The target was a GntR family transcriptional regulator from Alphaproteobacteria, possibly one domain of it.

Target sequence: MSTRSLKNAGSDGDAHAWANPITKENLGDRAYLALREALMGGQLKPGEKLRLRPMSKRFGISATPMREAFLRLVSLDALALDARGTAMVPELTRAELIEIRNIRLDLEGRAAAAAAVNAPEAQIDALEAMHAQLSRAFEAGDHAQAIDLNTQFHLHLCRAGGMPILLEIVENLWVRCGPLLSHLYDGGNPFRDVHPHVTVIEGLRARDPDVTQRAICHDIEHGGQGLLRHAKAEAEAGARSAAR

Starting nanobody, numbered sequentially along the chain: QVQLVESGGGLVQAGGSLRLSCAVSGRTSSTYAYGWFRQAPGKEREFVATILGLSGYILYADSVKGRFTISRDTAKNMVFLQMNSLKIEDTALYYCAVKLFSNVGSSSNAEAYNYWGQGTQVTVSS

This is the structural model for those sequences.
């Protein structure tokens, strides 16, 4: 549910008389959402610089709303500014990645257990179709699409848990760690046997919250092991940097 | 309808090993999970291990993880529990069970299981 209350001056002595309706197009909001989706889906790589003019041209908007979207993501720590003020995709340290993973285990695991109890069959069908598409993309060598579908599987599973505040928190974590997912398949398929998503779907169908929770947690812990090694190497390089 | 027959129980010294077998017969097309549970005298039935019918995904109780291994032979419709490094606390009547997709609940919860064997006794001595 989006915001519900575009509220109005309502009564005599309204304490919110300062809040007038916004009459301009929300191009900055649209650019922000598009960038957010790209970050979550691994479409942008760690350290990638997002230059104002090329990106404005890509979106077909002027520099002002483009800058607003960049700065909004910077305020959320989803983007950083370099020394020249250019937006860039942050490079997470190993410690940050481990913290995000541990929080994701707690929250995505809770959502998966709730989804096993509550999700309508149609939502389970959608998850199954999404994983089938992921498998086909990976087999075809389209790792960019497989990475995006992996993100969507996790977020859709969280949505099926019926906890919108939890979902918002998880989405923000994915915005921050999503760019590192560009390396998800650098070492090939992280699972030699049945993919944990298959077990998640099996648990959902059987209304088994314990299996569903453990399967998504297994996916998070073991599917991302290569990412930890990559982040560790970058953290060591960053620690030696003289910060100038 | 599903029928389950356990075998392989017995007396073993602490630190020893046993392998339990469960022969599964009847209609199993709707089977979600195969489980091992145990019940010691005066205690409630306790989850030991489960293996899912489709994915082969496995869960263990914390008390047996690293010591016990659940497995299946799908061609022979058999479920096994390899028990190593046995402790006196492992003494119990061990049950094999089947949970269907249609039955609500966790595969680690005995109440979610539809069909049960009669059990096989495991006794661990010092």
């Amino acid at each position: 549910m989006s915001t519900r209350s575009l509220k109005n001056a309502g009564s005599d002595g309204d304490a919110h008389a300062w809040a007038n309706p916004i009459t301009k197009e929300n191009l900055g909001d649209r650019a922000y959402l598009a960038l957010r989706e790209a970050l979550m889906g691994g479409q942008l790589k760690p350290g990638e610089k997002l230059r104002l003019r090329p990106m404005s041209k890509r979106f077909g908007i002027s520099a002002t709303p483009m800058r607003e979207a960049f700065l909004r993501l910077v305020s959320l720590d989803a983007l950083a500014l370099d020394a020249r003020g250019t937006a860039m995709v942050p490079e997470l340290t190993r410690a940050e990645l481990i913290e995000i993973r541990n929080i994701r285990l707690d929250l995505e695991g809770r959502a998966a257990a709730a989804a096993a109890v509550n999700a309508p069959e149609a939502q389970i069908d959608a998850l199954e179709a999404m994983h089938a598409q992921l498998s086909r993309a990976f087999e075809a060598g389209d790792h960019a699409q497989a990475i995006d579908l992996n993100t969507q599987f996790h977020l859709h599973l969280c949505r099926a848990g019926g906890m919108p505040i939890l979902l918002e928190i998880v989405e923000n974590l994915w915005v921050r760690c999503g760019p590192l997912l560009s390396h998800l398949y650098d070492g090939g398929n992280p699972f030699r046997d049945v993919h944990p998503h298959v077990t998640v779907i099996e648990g959902l169908r059987a209304r088994d919250p314990d299996v569903t929770q453990r399967a998504i947690c297994h996916d998070i812990e073991h599917g991302g092991q290569g990412l930890l090694r990559h982040a560790k190497a970058e953290a060591e390089a960053g620690a030696r940097s003289a910060a100038r | 309808q599903v029928q389950l027959v356990e075998s392989g129980g017995g007396l073993v010294q602490a630190g020893g090993s046993l392998r339990l077998s469960c022969a599964v017969s009847g209609r199993t097309s709707s089977t979600y999970a195969y489980g091992w549970f145990r019940q010691a005298p005066g205690k409630e039935r306790e989850f030991v291990a489960t293996i899912l019918g489709l994915s082969g995904y496995i869960l263990y109780a914390d008390s047996v993880k690293g010591r016990f291994t659940i497995s299946r032979d799908t061609a022979k419709n058999m479920v096994f529990l390899q028990m190593n490094s046995l402790k006196i606390e492992d003494t119990a009547l061990y049950y094999c069970a089947v949970k269907l997709f249609s039955n609500v609940g966790s595969s680690s919860n005995a109440e979610a299981y539809n069909y049960w064997g009669q059990g096989t006794q495991v006794t661990v001595s010092s």

All structures and binding effects described here were computed, not measured.

F101M+S106V was predicted to impair binding severely relative to the starting nanobody, the initial reference. In the binder's CDR3, F101 had rested against target E202, R205 and A206, while S106 had hydrogen-bonded to target D208. Methionine lacks the flat ring and valine the hydroxyl, so either edit could have been costly. The design could not be placed reliably on the target and was dropped.

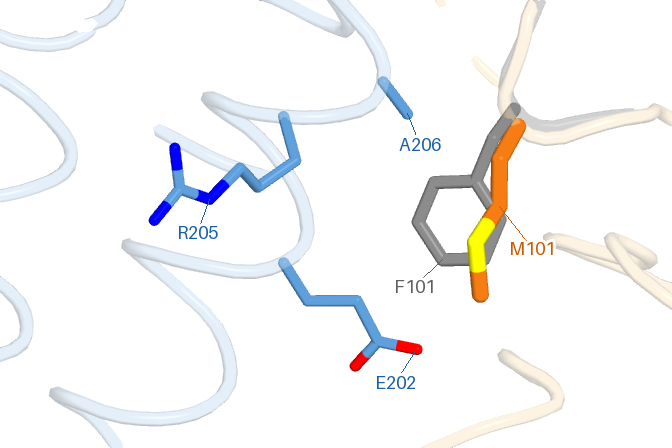
F101M overlaid on the reference pose beside target E202, R205 and A206, with the old side chain gray, the new one orange and target residues blue. The close-ups each come from a single predicted structure, whose polar contacts are dashed; only those that persist from model to model count as bonds in the text.

S55T+V104W was predicted to destabilize the complex greatly. Binder S55, in CDR2, had hydrogen-bonded to target E202 through both backbone and side chain, and V104, in CDR3, had only grazed target R207. Threonine's extra methyl may have disturbed the bonding geometry, or tryptophan may have been too large, but the model gave no dependable arrangement to inspect.

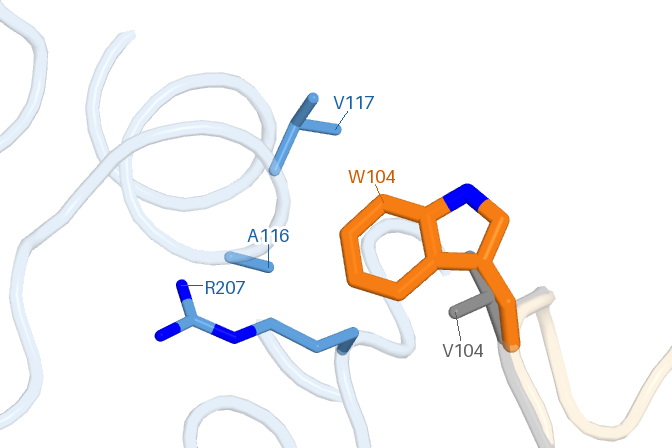
V104W overlaid on the reference pose near target A116, V117 and R207.

For Y32W+G105I, the prediction was a large loss of binding. Binder Y32, in CDR1, had lain against target E202, A206 and D208 and hydrogen-bonded to D208. G105, in CDR3, had formed a backbone-to-backbone hydrogen bond with target R207. Tryptophan lacks tyrosine's hydroxyl, and isoleucine adds bulk where the main chains met, either of which could explain why no convincing complex emerged.

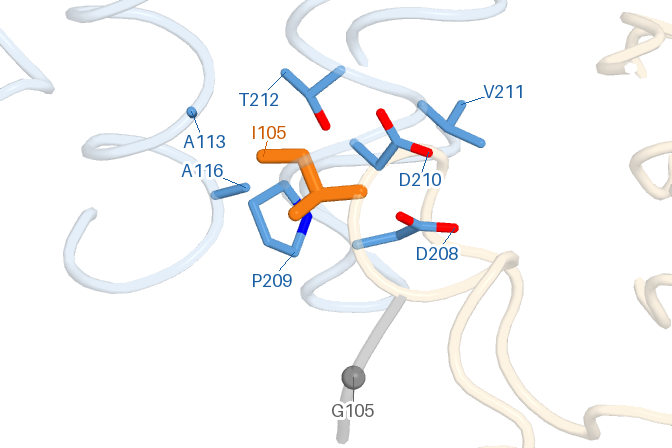
G105I overlaid on the reference pose near target A116, D208, P209 and D210.

S29D+A33S was predicted to impair binding sharply, leaving the nanobody's placement uncertain. Neither of these CDR1 residues had made a lasting contact with the target, so the contacts did not explain the result. An indirect effect on the neighboring binder residue Y32 was one possibility.

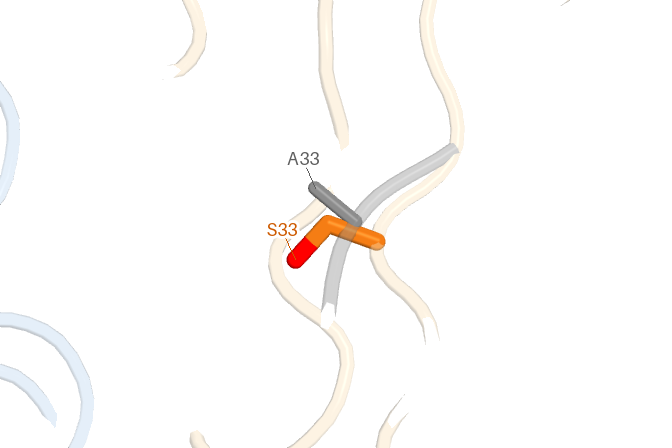
A33S overlaid on the reference pose, with no target residue close enough to be drawn.

With Y32W+Y57W, the complex was predicted to be strongly destabilized. Binder Y57, in CDR2, had leaned on target T199, and Y32 had supplied packing and a hydrogen bond to target D208. The larger indole rings may have fitted poorly, although no trustworthy structure was obtained. Y32W had now appeared in two unfavorable pairs, which cast suspicion on it and left the effect of Y57W unclear.

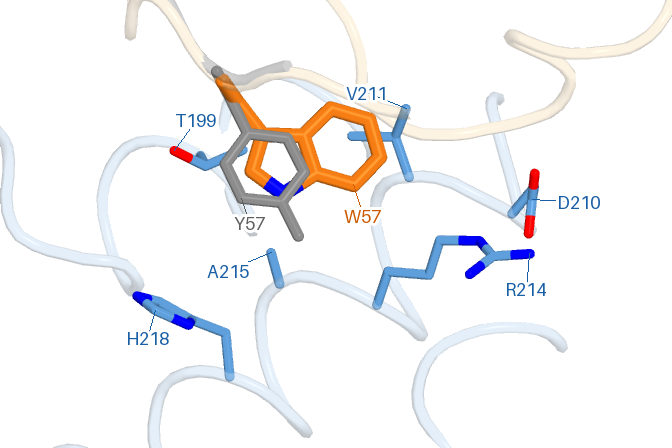
Y57W overlaid on the reference pose near target T199, R214, A215 and H218.

Y57R+G105M was predicted to impair binding heavily, and its position on the target remained unresolved. Arginine replaced the binder ring at target T199 with a positive charge that could have been repelled by nearby target R214. Methionine put a long side chain where glycine had allowed a close backbone approach to target R207.

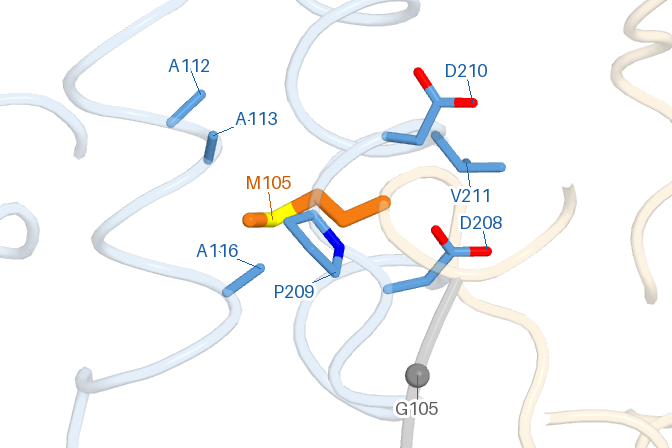
G105M overlaid on the reference pose near target A113, A116, D208 and P209.

A large destabilization of the complex was predicted for L52R+F101S. Binder L52, in CDR2, had sat against target E202 and V211, and F101 had covered target E202, R205 and A206. Arginine might in principle pair with the glutamate, but it is a poor partner for valine, and serine offers little of phenylalanine's surface. Lost nonpolar packing was a plausible reason that the design found no well-defined fit.

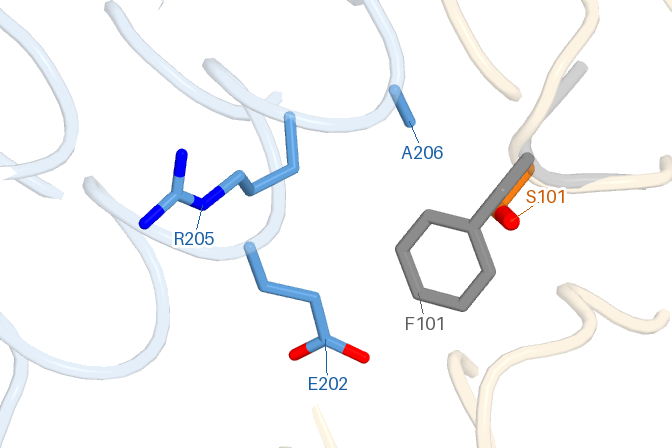
F101S overlaid on the reference pose beside target E202, R205 and A206.

L52T+G105S was predicted to leave binding greatly impaired, again without a reliable model of the complex. The shorter threonine may not have reached target E202 and V211 as the binder's leucine had. Serine, though small, restricts the backbone more than glycine and could have disturbed the hydrogen bond to target R207.

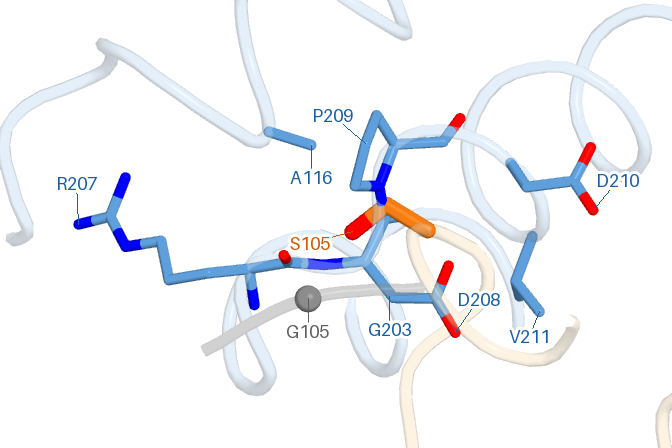
G105S overlaid on the reference pose near target R207, D208, P209 and D210.

S29D+Y57F was predicted to stabilize the complex greatly. Where binder Y57 had touched only target T199, F57 also reached R214 and A215, and binder S55 gained a hydrogen bond to T199. Removing the hydroxyl may have let the ring settle against the alanine and the arginine's aliphatic stem. D29 stayed clear of the target, making Y57F the likelier contributor, though neither edit was tested alone. The tolerance of S29D here also pointed toward A33S as the problem in their earlier pairing. This design became the reference.

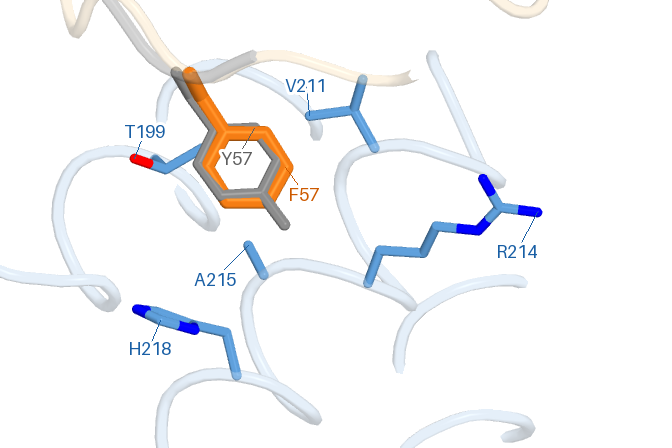
Y57F with target T199, V211, R214, A215 and H218.

V104S+S108R was predicted to improve binding further. In CDR3, S104 sat against target R207, which valine had only brushed, while R108 packed against target D210 in place of serine's hydrogen bond. Binder S106 gave up its hydrogen bond to target D208 and bonded to D210 instead. The smaller residue at 104 may have allowed a closer approach, and arginine's charge plausibly suited the acidic D208 and D210, although no salt bridge was identified. Both edits joined S29D+Y57F in the new reference.

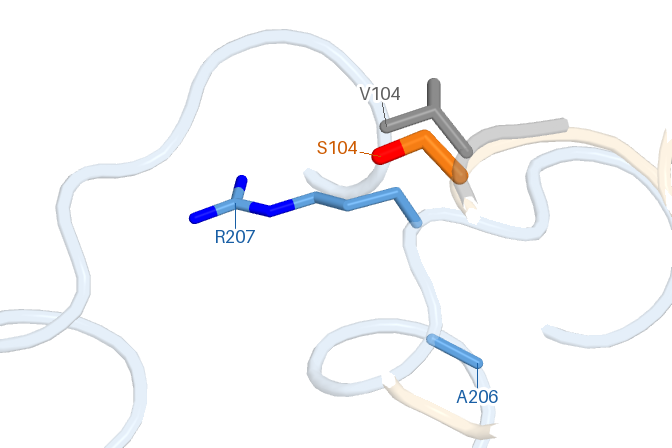
V104S with target A206 and R207.

Y32M+K99F was predicted to destabilize the complex severely against that reference. Binder K99, in CDR3, had hydrogen-bonded to the backbone of target A206, and Y32 to target D208. Neither replacement side chain can donate such a bond. Losing these polar anchors may be why the nanobody no longer had a clear placement.

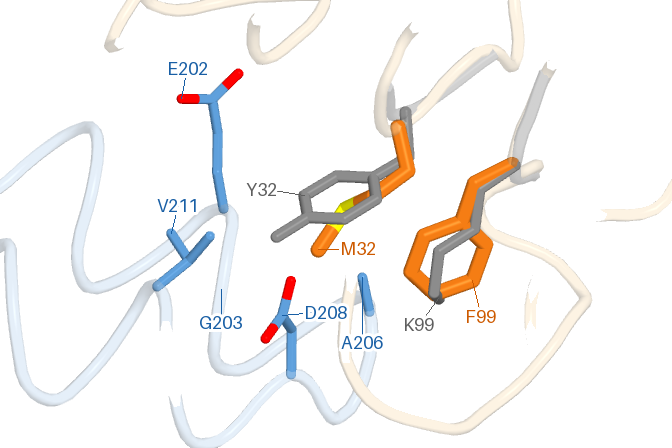
Y32M+K99F overlaid on the reference pose near target E202, A206, D208 and V211.

S107T+R108T was predicted to impair binding. In CDR3, T107 kept the backbone hydrogen bond to target D208 but lost the side-chain bond that serine had made. T108 hydrogen-bonded to target D210, where arginine had packed. Binder Y32 picked up contact with target G203, but L59 lost target V211 and K99 lost its bond to target A206. Threonine's branching may have shifted the loop, and the new contacts apparently did not compensate, so the reference was kept.

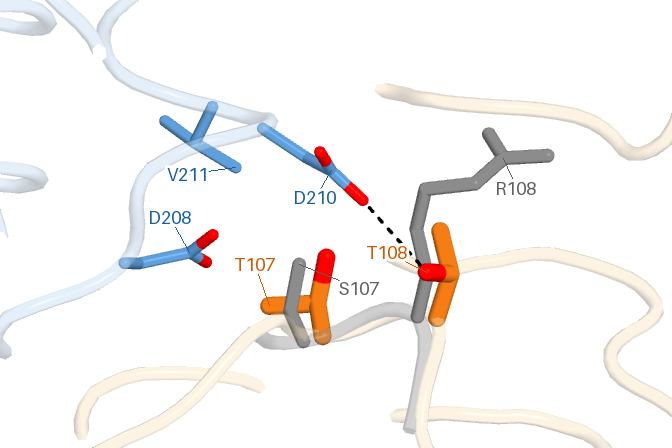
S107T+R108T with target D208, D210 and V211.

For Y32D+G105V, binding was predicted to be severely impaired, and no credible complex was found. Aspartate removed the binder's ring and brought a negative charge toward the acidic target residues E202 and D208. Valine placed a branched side chain at the backbone contact with target R207. Either repulsion or crowding could have been responsible.

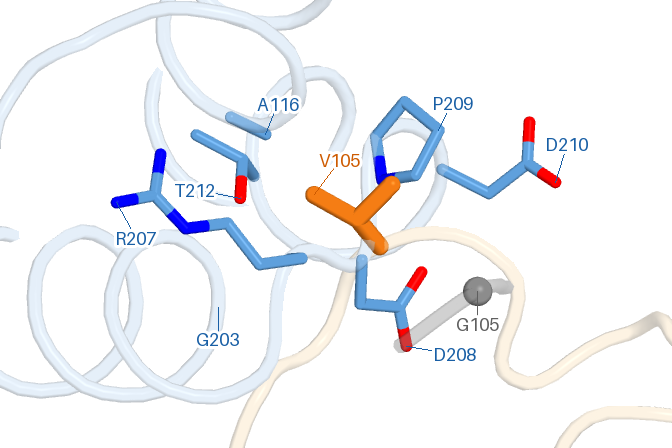
G105V overlaid on the reference pose near target R207, D208, P209 and D210.

L59F+G105A was predicted to destabilize the complex substantially. Binder L59, in CDR2, had nestled against target V211 and R214, where a rigid ring may have fitted less well. Alanine added only a methyl at the contact with target R207, yet this design also lacked a dependable placement. Every replacement of binder G105 had fared badly, suggesting a need for glycine, though each came with another edit.

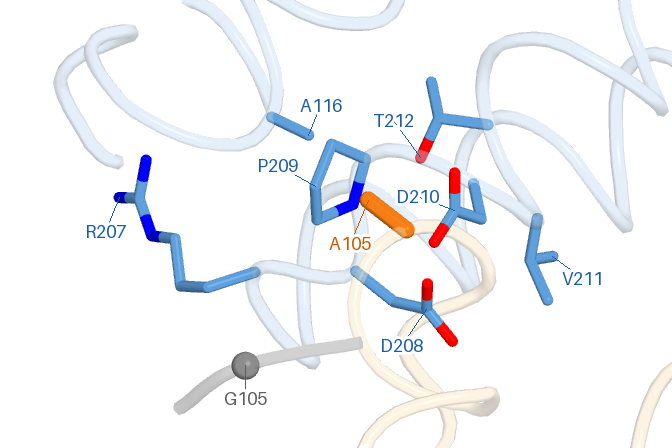
G105A overlaid on the reference pose near target R207, D208, P209 and D210.

S106Y+R108G was predicted to impair binding markedly. Binder Y106 still touched target D210 but lacked serine's hydrogen bond to it, and G108 made no lasting contact where arginine had rested on the same aspartate. Binder L52 also lost contact with target E202, and K99 its bond to target A206. A looser hold on D210 may thus have unsettled other parts of the interface.

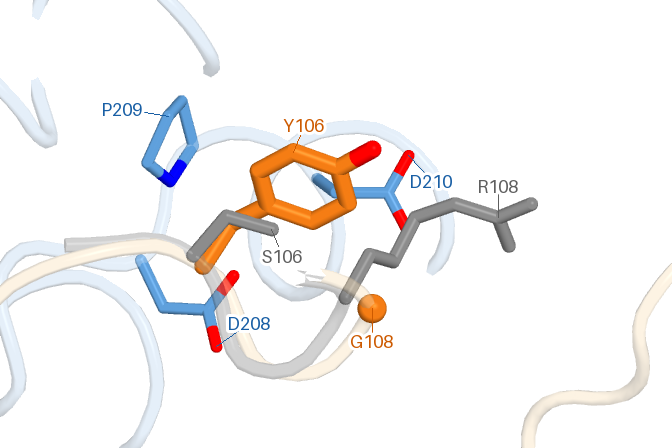
S106Y+R108G with target D208, P209 and D210.

The complex was predicted to be greatly destabilized by S55G+S107F. In the reference, binder S55 touched target V194 and hydrogen-bonded to T199 and E202, while S107 bonded to target D208 through backbone and side chain. The edits removed hydroxyls from both CDR2 and CDR3 and set a bulky nonpolar ring beside an aspartate, which could explain why the binding geometry was left uncertain.

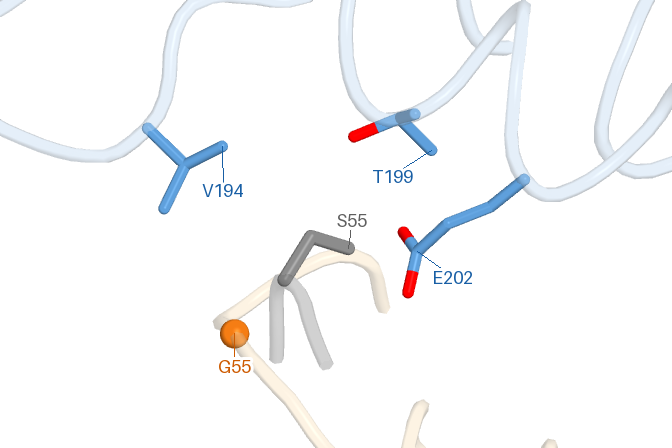
S55G overlaid on the reference pose near target V194, T199 and E202.

L52G+S55D was predicted to impair binding drastically, with no reliable structure to examine. Glycine removed the binder side chain that had lain against target E202 and V211. Aspartate replaced a hydrogen-bond donor with a negative charge facing that same glutamate. Lost packing and charge repulsion were both plausible causes.

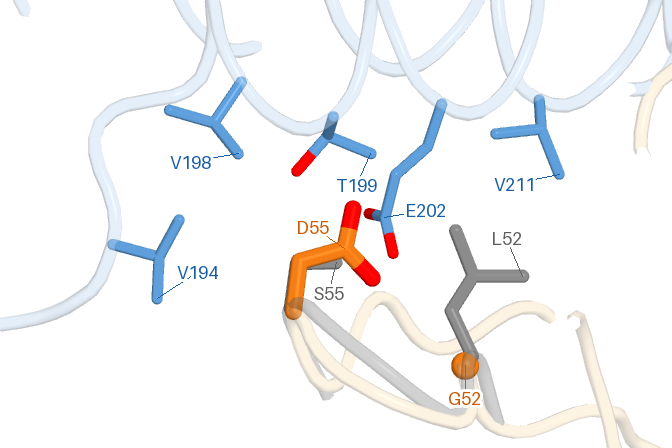
L52G+S55D overlaid on the reference pose near target V194, T199, E202 and V211.

The best design overall carried S29D+Y57F+V104S+S108R. It was predicted to bind far better than the starting nanobody, and its interface was modelled with confidence.

Final sequence: QVQLVESGGGLVQAGGSLRLSCAVSGRTDSTYAYGWFRQAPGKEREFVATILGLSGFILYADSVKGRFTISRDTAKNMVFLQMNSLKIEDTALYYCAVKLFSNSGSSRNAEAYNYWGQGTQVTVSS

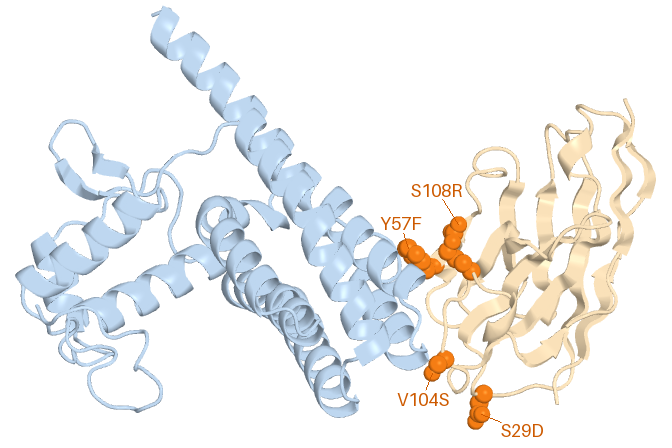
The whole final complex, with the target pale blue, the binder pale orange and side chains that differ from the start as orange spheres.

The predictions favored a binder that combined nonpolar packing on the target's helices with hydrogen bonds around E202 and the R207 to D210 stretch. Because edits came in pairs, the preferences at individual positions remained inferences. The favored packing residues were phenylalanine at binder position 57 against target T199, R214, A215 and H218, leucines at 52 and 59 around target V211, and phenylalanine at 101 over target E202, R205 and A206.

For polar contacts, the predictions favored keeping the binder's L54 backbone and S55 hydroxyl at target E202, K99 at the backbone of target A206, Y32 and S107 at target D208, and S106 with R108 at target D210. Beside target R207, they favored a small serine at binder position 104 and glycine at 105. The changes to avoid were any side chain at 105, loss of the hydrogen-bond donors, smaller residues at 52 or 101, extra bulk at 32, 57 or 59, and negative charges facing the target's acidic residues.